The binder covers a patch of β-strands and neighboring loops, with both hydrophobic and charged side chains, on an ATP-binding protein from Actinomycetes.

The target, possibly one domain of that protein: MEVKIGVTDSSRELVISSAQTPDEVEKLVTTALSQGSDQPGLLSLTDEKGRRFLVQTAKIAYVEIGIADSRRVGFGIGSDAATGAS

The starting antibody Fv: VH: QVQLVQSGGGVVQPRRSLRLSCAASGFTFSDYLMHWVRQAPGKGLEWVAVIWLGNDGKYYADSVKGRFTVSRDNSKNTLYLQMNSLRAEDTSVYYCARDDQELEDPVVVDSILGTWGQGTLVTVSS VL: QPVLTQPPSASGSPGQRVTISCSGSSSNDIIDVVNWYQQLPGTAPKLLIYSNSERPSGVPDRFSGSKSGTSASLAISGLQSEDEAVYYCAALDVSRGASVVFGGGTKLTVL

This is the structural model for those sequences.
């Protein structure tokens, strides 16, 4: 499933294809955002290929935790783009 | 050629301070995360600290948190480790290392220590 | 704190294949991406394998890495006397603000 992270002061949006459930991702996000005052917080997500993404929580504007919908399936071309996750 | 040249080590008494330096060349220093890693005599590697771009995004091992400060001067291509309140267990060879992943602000993919300095010995003798 | 466990030593004869294991505890999810470092006697560590199985430029293809679940493995084929070193696996520990966790190291002896 797809996770989107909006970055403050940037037009960049990260799109991560996660093998984890929406609930697991939500727990990671809430844990990272509630991390404390003693070091800057980091969000860590791993994509389906095993790549690890580290994002400074101070620079996160929003996190969208995707659920399956037709737009993810149909990136338009071929519709078989269940691969068409970003 | 990518290179990290270290300086600033030595023998110090407990509770004193020391500052280590790591001079970078052959790459755009400001684009890379930088790490400190140490190795006690006869022991394995222990990660100490990382600094993201500029002087924001500093992270420390619990063993040094509150006593050590990592910093960088991008205009001088130099990484620093300020070590305060030194203890005997801080005796180690200290390495600086470049994270080879060029930072895509504010995202890092992996941490890969691809270039290392030569090491600087710090001995804290009681 | 997460722990990466390596055997403290390994050995092989010239020309043989040797493997070095690296495992994380089952209560620890940090071993998703594993890097390997070689430290020759009296020198700084050198990156040997990154992203589980990728070789940096200049590392011979007789060095290979793999990962399965919470275990990773470094394989050295065609063992040479110059391979005598300490080998470290490493992974991220995100619970500590992007810290790197090293295994205890494996001292490889070439017989």
């Amino acid at each position: 499933m797809e996770v989107k992270i909006g970055v403050t002061d940037s037009s960049r949006e990260l799109v991560i294809s996660s093998a984890q459930t929406p609930d697991e991702v939500e727990k990671l996000v809430t844990t990272a955002l509630s991390q404390g005052s003693d070091q800057p917080g980091l969000l860590s997500l791993t994509d389906e290929k095993g790549r690890r993404f580290l994002v400074q929580t101070a620079k996160i504007a929003y996190v969208e935790i995707g659920i399956a919908d037709s737009r993810r399936v149909g990136f338009g071309i071929g519709s078989d783009a269940a691969t068409g996750a970003s | 050629q990518v290179q990290l040249v270290q300086s600033g080590g030595g023998v110090v008494q407990p509770r004193r301070s020391l500052r280590l330096s790591c001079a970078a060349s052959g790459f755009t220093f400001s684009d890379y995360l930088m790490h400190w890693v140490r190795q006690a005599p006869g022991k394995g590697l222990e990660w100490v600290a990382v600094i993201w771009l500029g002087n924001d995004g500093k992270y420390y091992a619990d063993s040094v948190k509150g006593r050590f400060t990592v910093s960088r001067d991008n205009s001088k291509n130099t990484l620093y480790l300020q070590m305060n309140s030194l203890r005997a267990e801080d005796t180690s060879v200290y390495y600086c290392a470049r994270d080879d992943q060029e930072l895509e602000d504010p995202v890092v993919v992996d941490s890969i220590l691809g270039t290392w300095g030569q090491g600087t010995l710090v001995t804290v003798s009681s | 704190q997460p722990v990466l466990t390596q055997p403290p030593s390994a050995s092989g004869s010239p020309g043989q294949r040797v493997t070095i294991s690296c495992s994380g505890s089952s209560s620890n999810d940090i071993i998703d991406v594993v890097n390997w470092y070689q430290q020759l006697p009296g020198t700084a560590p050198k990156l040997l394998i990154y992203s589980n199985s990728e070789r940096p430029s200049g590392v011979p293809d007789r060095f290979s890495g793999s990962k399965s679940g919470t275990s990773a493995s470094l394989a050295i084929s065609g063992l040479q006397s110059e391979d005598e070193a300490v080998y470290y696996c490493a992974a991220l520990d995100v619970s500590r603000g992007a810290s790197v966790v090293f295994g205890g190291g494996t001292k490889l002896t070439v017989l």

Every structure and outcome here comes from a structure prediction model, so real binding may differ. Numbering is sequential along each chain, and binder residues are marked heavy or light. Each mutant is compared with its parent, the best design so far.

What happens with heavy Asp56 to Arg and light Val94 to Ile? The aspartate grazes target Lys59, and the valine rests on target Arg52.

Result: The mutant is predicted to bind worse and is dropped. It has no reliable pose, so repulsion between the new arginine and target Lys59 is only a guess.

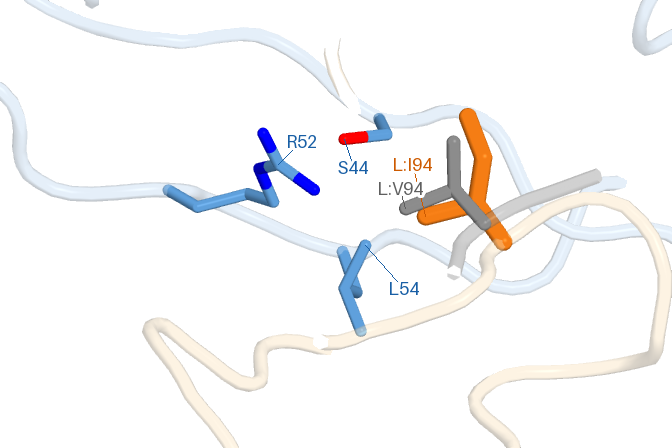
Light Val94 to Ile near target Ser44, Arg52 and Leu54, with the old side chain gray, the new orange and the target blue. These views use one predicted model apiece and draw its polar contacts as dashes; only those that persist from model to model count as bonds in the text.

What about heavy Val108 to Leu with light Ala98 to Phe? The valine's backbone hydrogen-bonds to that of target Leu54, and the alanine brushes target Leu42 and Leu54.

Result: Predicted binding is about the same, and the parent stays. The phenylalanine packs against both target leucines, while heavy Leu108 meets target Arg51 and Arg52. Losing the backbone bond and salt bridges to target Arg12 and Lys59 may offset these gains.

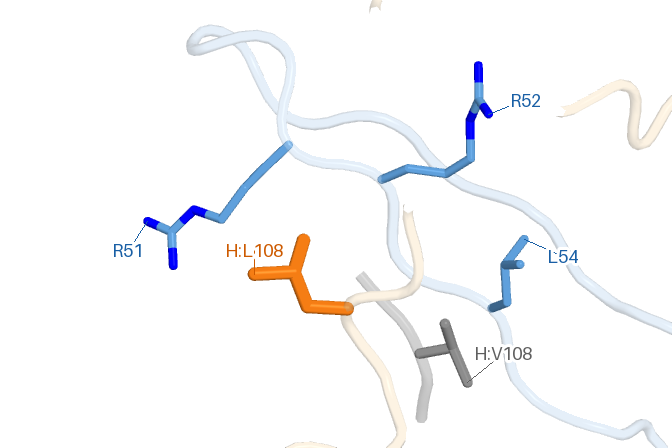
Heavy Val108 to Leu beside target Arg51, Arg52 and Leu54.

How do heavy Pro106 to Asn and light Val100 to Trp fare? The proline, in CDR-H3, lies against target Val7, Val55 and Lys59, while the valine has no steady contact.

Result: The pair is predicted to stabilize the complex and is carried forward. The pose shifts, the asparagine hydrogen-bonds to the backbone of target Thr8, and heavy Val107 reaches target Val55. An amide offers bonding that proline cannot, though the tryptophan, without steady contact, may help indirectly.

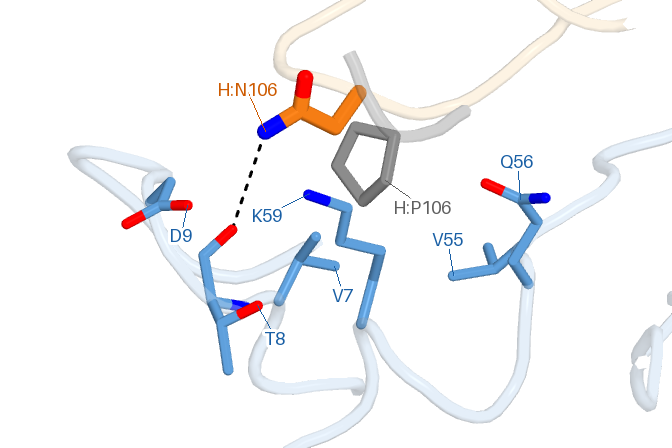
Heavy Pro106 to Asn near target Val7, Thr8, Val55 and Lys59.

In CDR-H2, what follows from heavy Gly57 to Ala and heavy Tyr59 to Thr? The glycine skims target Pro40 and Gln56, and the tyrosine covers target Gln39, Pro40 and Leu42.

Result: The change is computed to be unfavorable and is discarded. Alanine meets target Pro40, but threonine makes only faint contact, and hydrogen bonds to target Gln39 and Thr8 disappear. The missing ring may outweigh the added methyl.

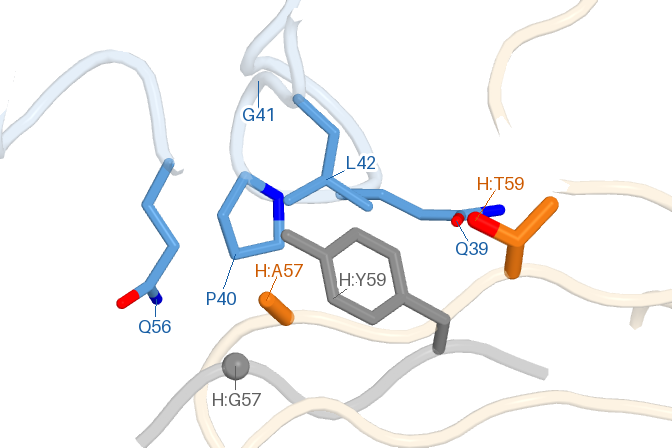
Heavy Tyr59 to Thr and Gly57 to Ala near target Gln39, Pro40 and Leu42.

And if that same ring is replaced alone, by heavy Tyr59 to Asn?

Result: By the model, this mutant is less likely to bind, so tyrosine stays. Asparagine retains only target Pro40, heavy Tyr60 loses its bond to target Gln39, and heavy Asn106 switches from target Thr8 to Asp9. A broad ring seems to hold this target loop in place.

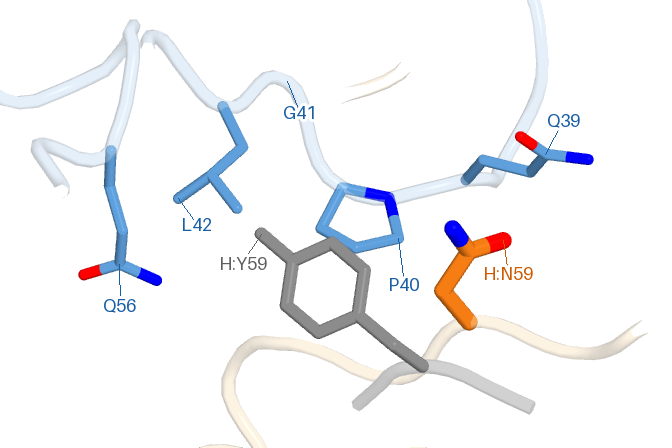
Heavy Tyr59 to Asn beside target Gln39, Pro40 and Leu42.

What does light Val94 to Ala do, with the valine now resting on target Ser44?

Result: The mutation is computed to be roughly neutral and is not kept. Alanine only brushes target Leu28 and Ser44, suggesting that valine's packing contributes little.

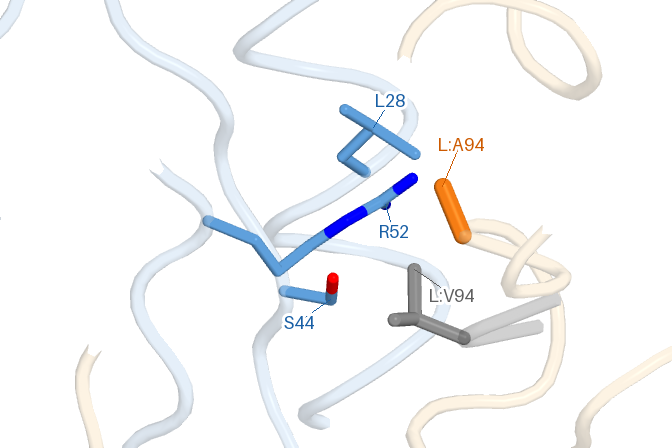
Light Val94 to Ala near target Leu28, Ser44 and Arg52, with the parent overlaid on the mutant's pose.

What comes of heavy Asn106 to Pro with light Trp100 to Ile? The asparagine bonds to target Thr8, and the tryptophan has no lasting contact.

Result: These mutations are predicted to destabilize the complex and are dropped. No dependable pose emerges. Proline cannot make the amide's hydrogen bond, but losing tryptophan could also matter.

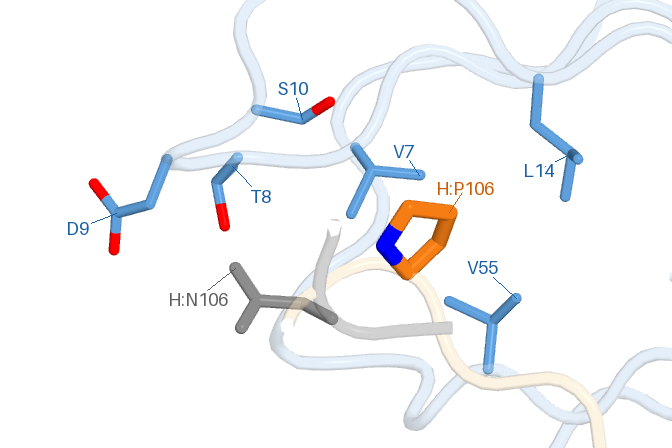
Heavy Asn106 to Pro, overlaid on the parent's pose, near target Val7, Thr8 and Asp9.

How about heavy Glu102 to Arg with heavy Val107 to Gly? The glutamate has no steady target partner, while the valine sits among target Leu14, Phe53 and Val55.

Result: Predicted binding is worse, and the parent stands. Glycine hardly reaches target Leu14 and Leu54, and arginine finds no partner. Uncovering the hydrophobic cluster probably costs more than new light-chain packing returns.

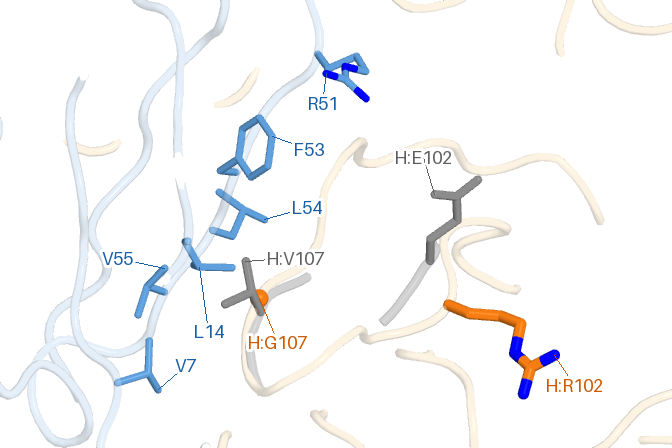
Heavy Val107 to Gly and Glu102 to Arg, with target Leu14, Phe53 and Val55.

What is the effect of heavy Gly57 to Lys, where glycine skims target Pro40 and Gln56?

Result: Lysine is computed to be unfavorable, so glycine remains. The pose is uncertain, but the site may lack room or need glycine's backbone freedom.

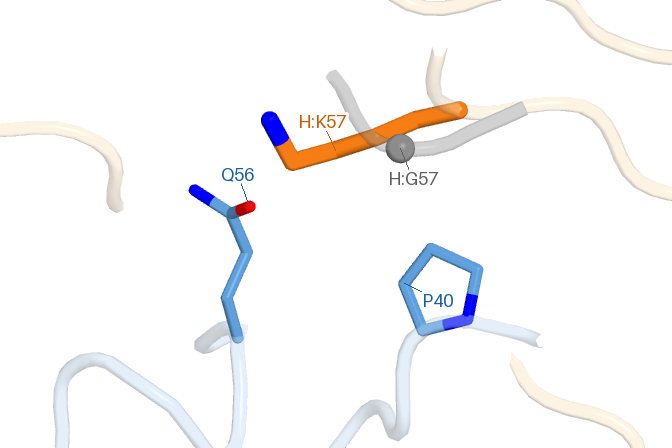
Heavy Gly57 to Lys beside target Pro40 and Gln56.

Where do heavy Asp105 to Gly and light Ser99 to Asn lead? The aspartate hydrogen-bonds to target Ser10 and forms a salt bridge with target Arg12, while the serine has no steady contact.

Result: This mutant is more likely to bind, by the model, and becomes the parent. Neither new residue holds the target, so contacts do not explain the gain. Glycine might let CDR-H3 settle with less strain.

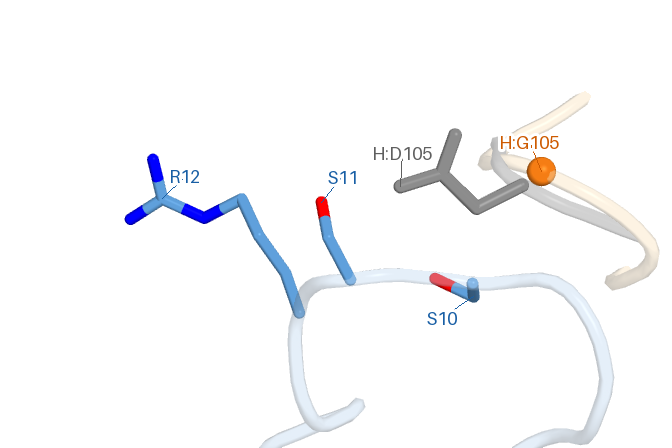
Heavy Asp105 to Gly near target Ser10, Ser11 and Arg12.

What should we expect from heavy Tyr59 to Ser with light Val94 to Tyr? The existing ring covers target Gln39, Pro40 and Leu42, and the valine now grazes target Ser44 and Arg52.

Result: The mutant is predicted to bind far worse and is discarded. It cannot be placed with confidence. Removing the heavy-chain ring probably hurts again, and bulk at light position 94 may add crowding.

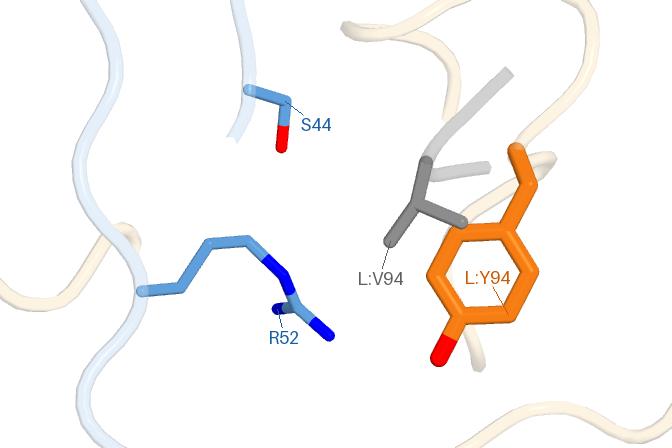
Light Val94 to Tyr, overlaid on the parent's pose, near target Ser44 and Arg52.

What about heavy Val108 to Tyr with light Ser95 to Arg? The valine packs against target Leu54 and pairs with its backbone, while the serine brushes target Gln35.

Result: The pair is predicted to destabilize the complex greatly and is dropped. Tyrosine keeps valine's contacts and arginine has no steady partner, but heavy Asp110 loses packing against target Arg51 and a hydrogen bond to the backbone of target Arg52. Either mutation could be unsettling the neighboring loops.

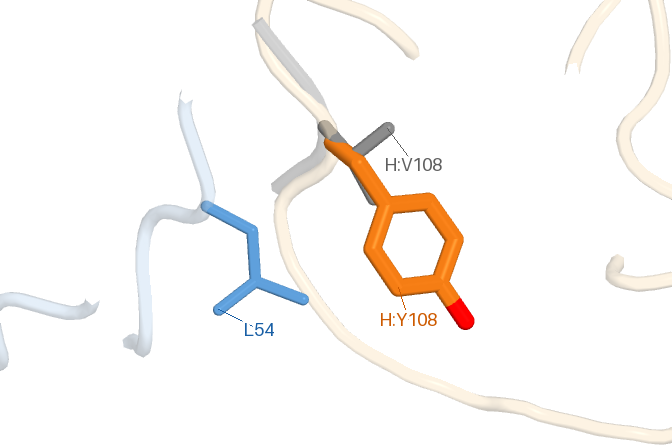
Heavy Val108 to Tyr beside target Leu54.

How does heavy Ile112 to Arg fare, at a CDR-H3 position with no steady target contact?

Result: It is computed to be favorable and joins the parent. Arginine makes no lasting contact either, leaving the gain unexplained. An effect on loop shape or overall charge is possible.

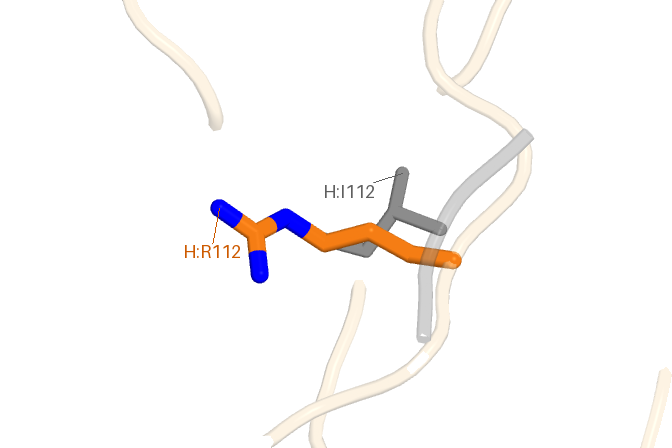
Heavy Ile112 to Arg, with no target residue close enough to draw.

What follows from heavy Trp52 to Leu, where the tryptophan spans target Leu42, Leu54 and Gln56?

Result: The model makes this mutant less likely to bind, and tryptophan stays. Leucine reaches only target Gln56, apparently too small to cover the hydrophobic pair.

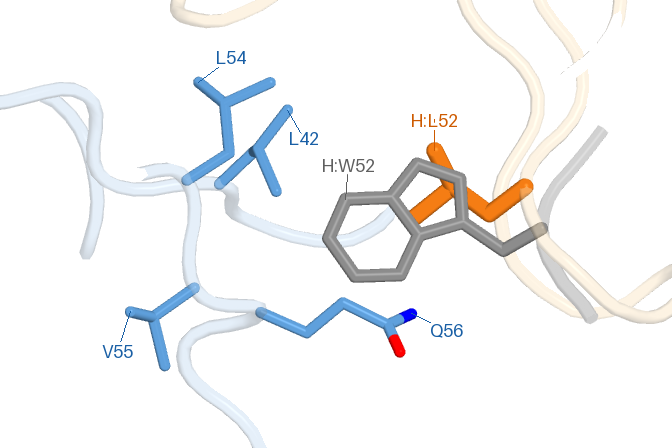
Heavy Trp52 to Leu near target Leu42, Leu54 and Gln56.

What happens with heavy Gln101 to Gly and light Trp100 to Ile, when neither old residue steadily touches the target?

Result: Worse binding is predicted, and neither is kept. The replacements also lack steady contacts. Light Ser51 gains a bond to target Gly50, while heavy Val108 loses its packing against target Leu54, hinting at altered support for CDR-H3.

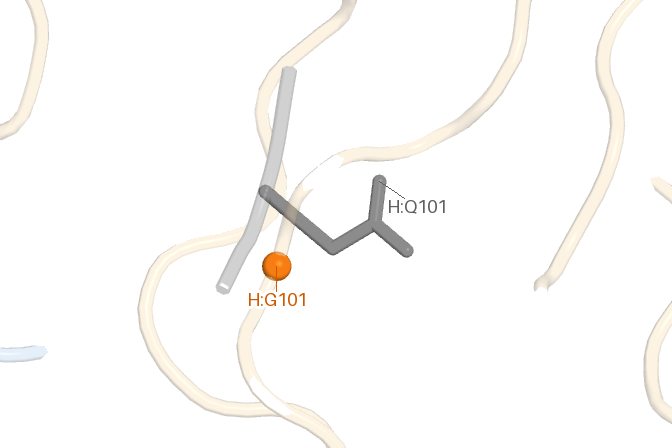
Heavy Gln101 to Gly, with no target residue close enough to draw.

And heavy Val109 to Ile with light Val33 to Glu? The heavy valine rests on target Phe53, the light one on target Thr46 and Arg52.

Result: Predicted binding is essentially unchanged, and the parent stays. Isoleucine adds packing against target Arg51, and glutamate adds a hydrogen bond to target Thr46 and a salt bridge to target Arg52. The cost of stripping water from these charges may cancel the benefit.

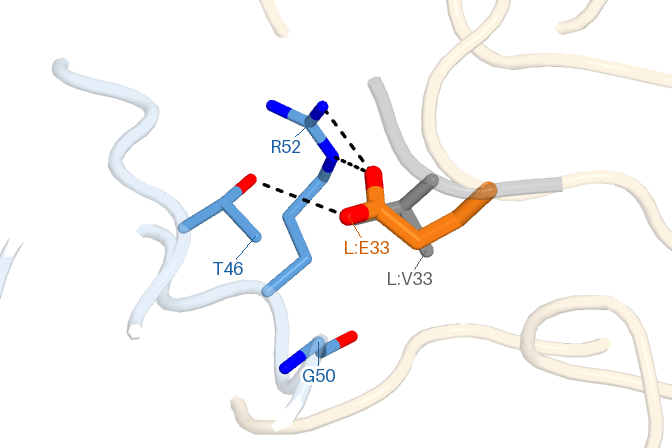
Light Val33 to Glu near target Thr46, Gly50 and Arg52.

The best design overall carries heavy Asp105 to Gly, Pro106 to Asn and Ile112 to Arg, plus light Ser99 to Asn and Val100 to Trp. It is predicted to bind far better than the start.

Its sequence: VH: QVQLVQSGGGVVQPRRSLRLSCAASGFTFSDYLMHWVRQAPGKGLEWVAVIWLGNDGKYYADSVKGRFTVSRDNSKNTLYLQMNSLRAEDTSVYYCARDDQELEGNVVVDSRLGTWGQGTLVTVSS VL: QPVLTQPPSASGSPGQRVTISCSGSSSNDIIDVVNWYQQLPGTAPKLLIYSNSERPSGVPDRFSGSKSGTSASLAISGLQSEDEAVYYCAALDVSRGANWVFGGGTKLTVL

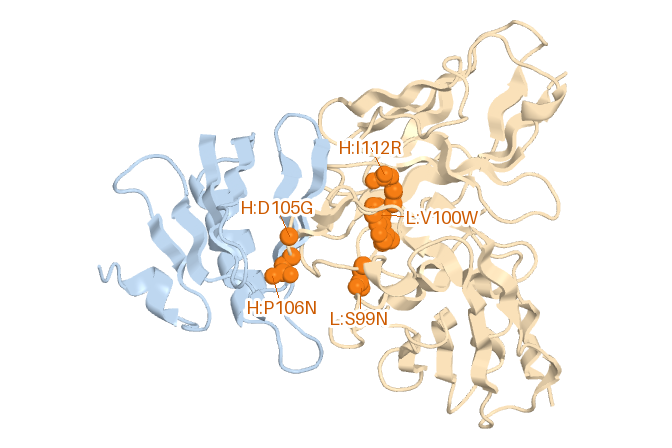
The final complex, with the target pale blue, the binder pale orange and side chains changed from the start as orange spheres.

What, then, does this target want? The predictions favor a CDR-H3 lying along its strand, with heavy Val108 and Asp110 pairing with the backbones of target Leu54 and Arg52, and hydrophobic heavy Val107 covering target Leu14, Phe53 and Val55. They favor large aromatics at heavy Trp52 and Tyr59, around target Leu42. Salt bridges from light Asp32 to target Arg52 and heavy Lys65 to target Asp38 complete the modelled interface, though neither is tested.

The model also prefers arginine at heavy position 112. It favors heavy Asn106 with light Trp100, and heavy Gly105 with light Asn99, on evidence from pairs only. It argues against shrinking the aromatics or putting lysine at heavy position 57 and, less certainly, against glycine at heavy 107, tyrosine at heavy 108 or added bulk at light 94.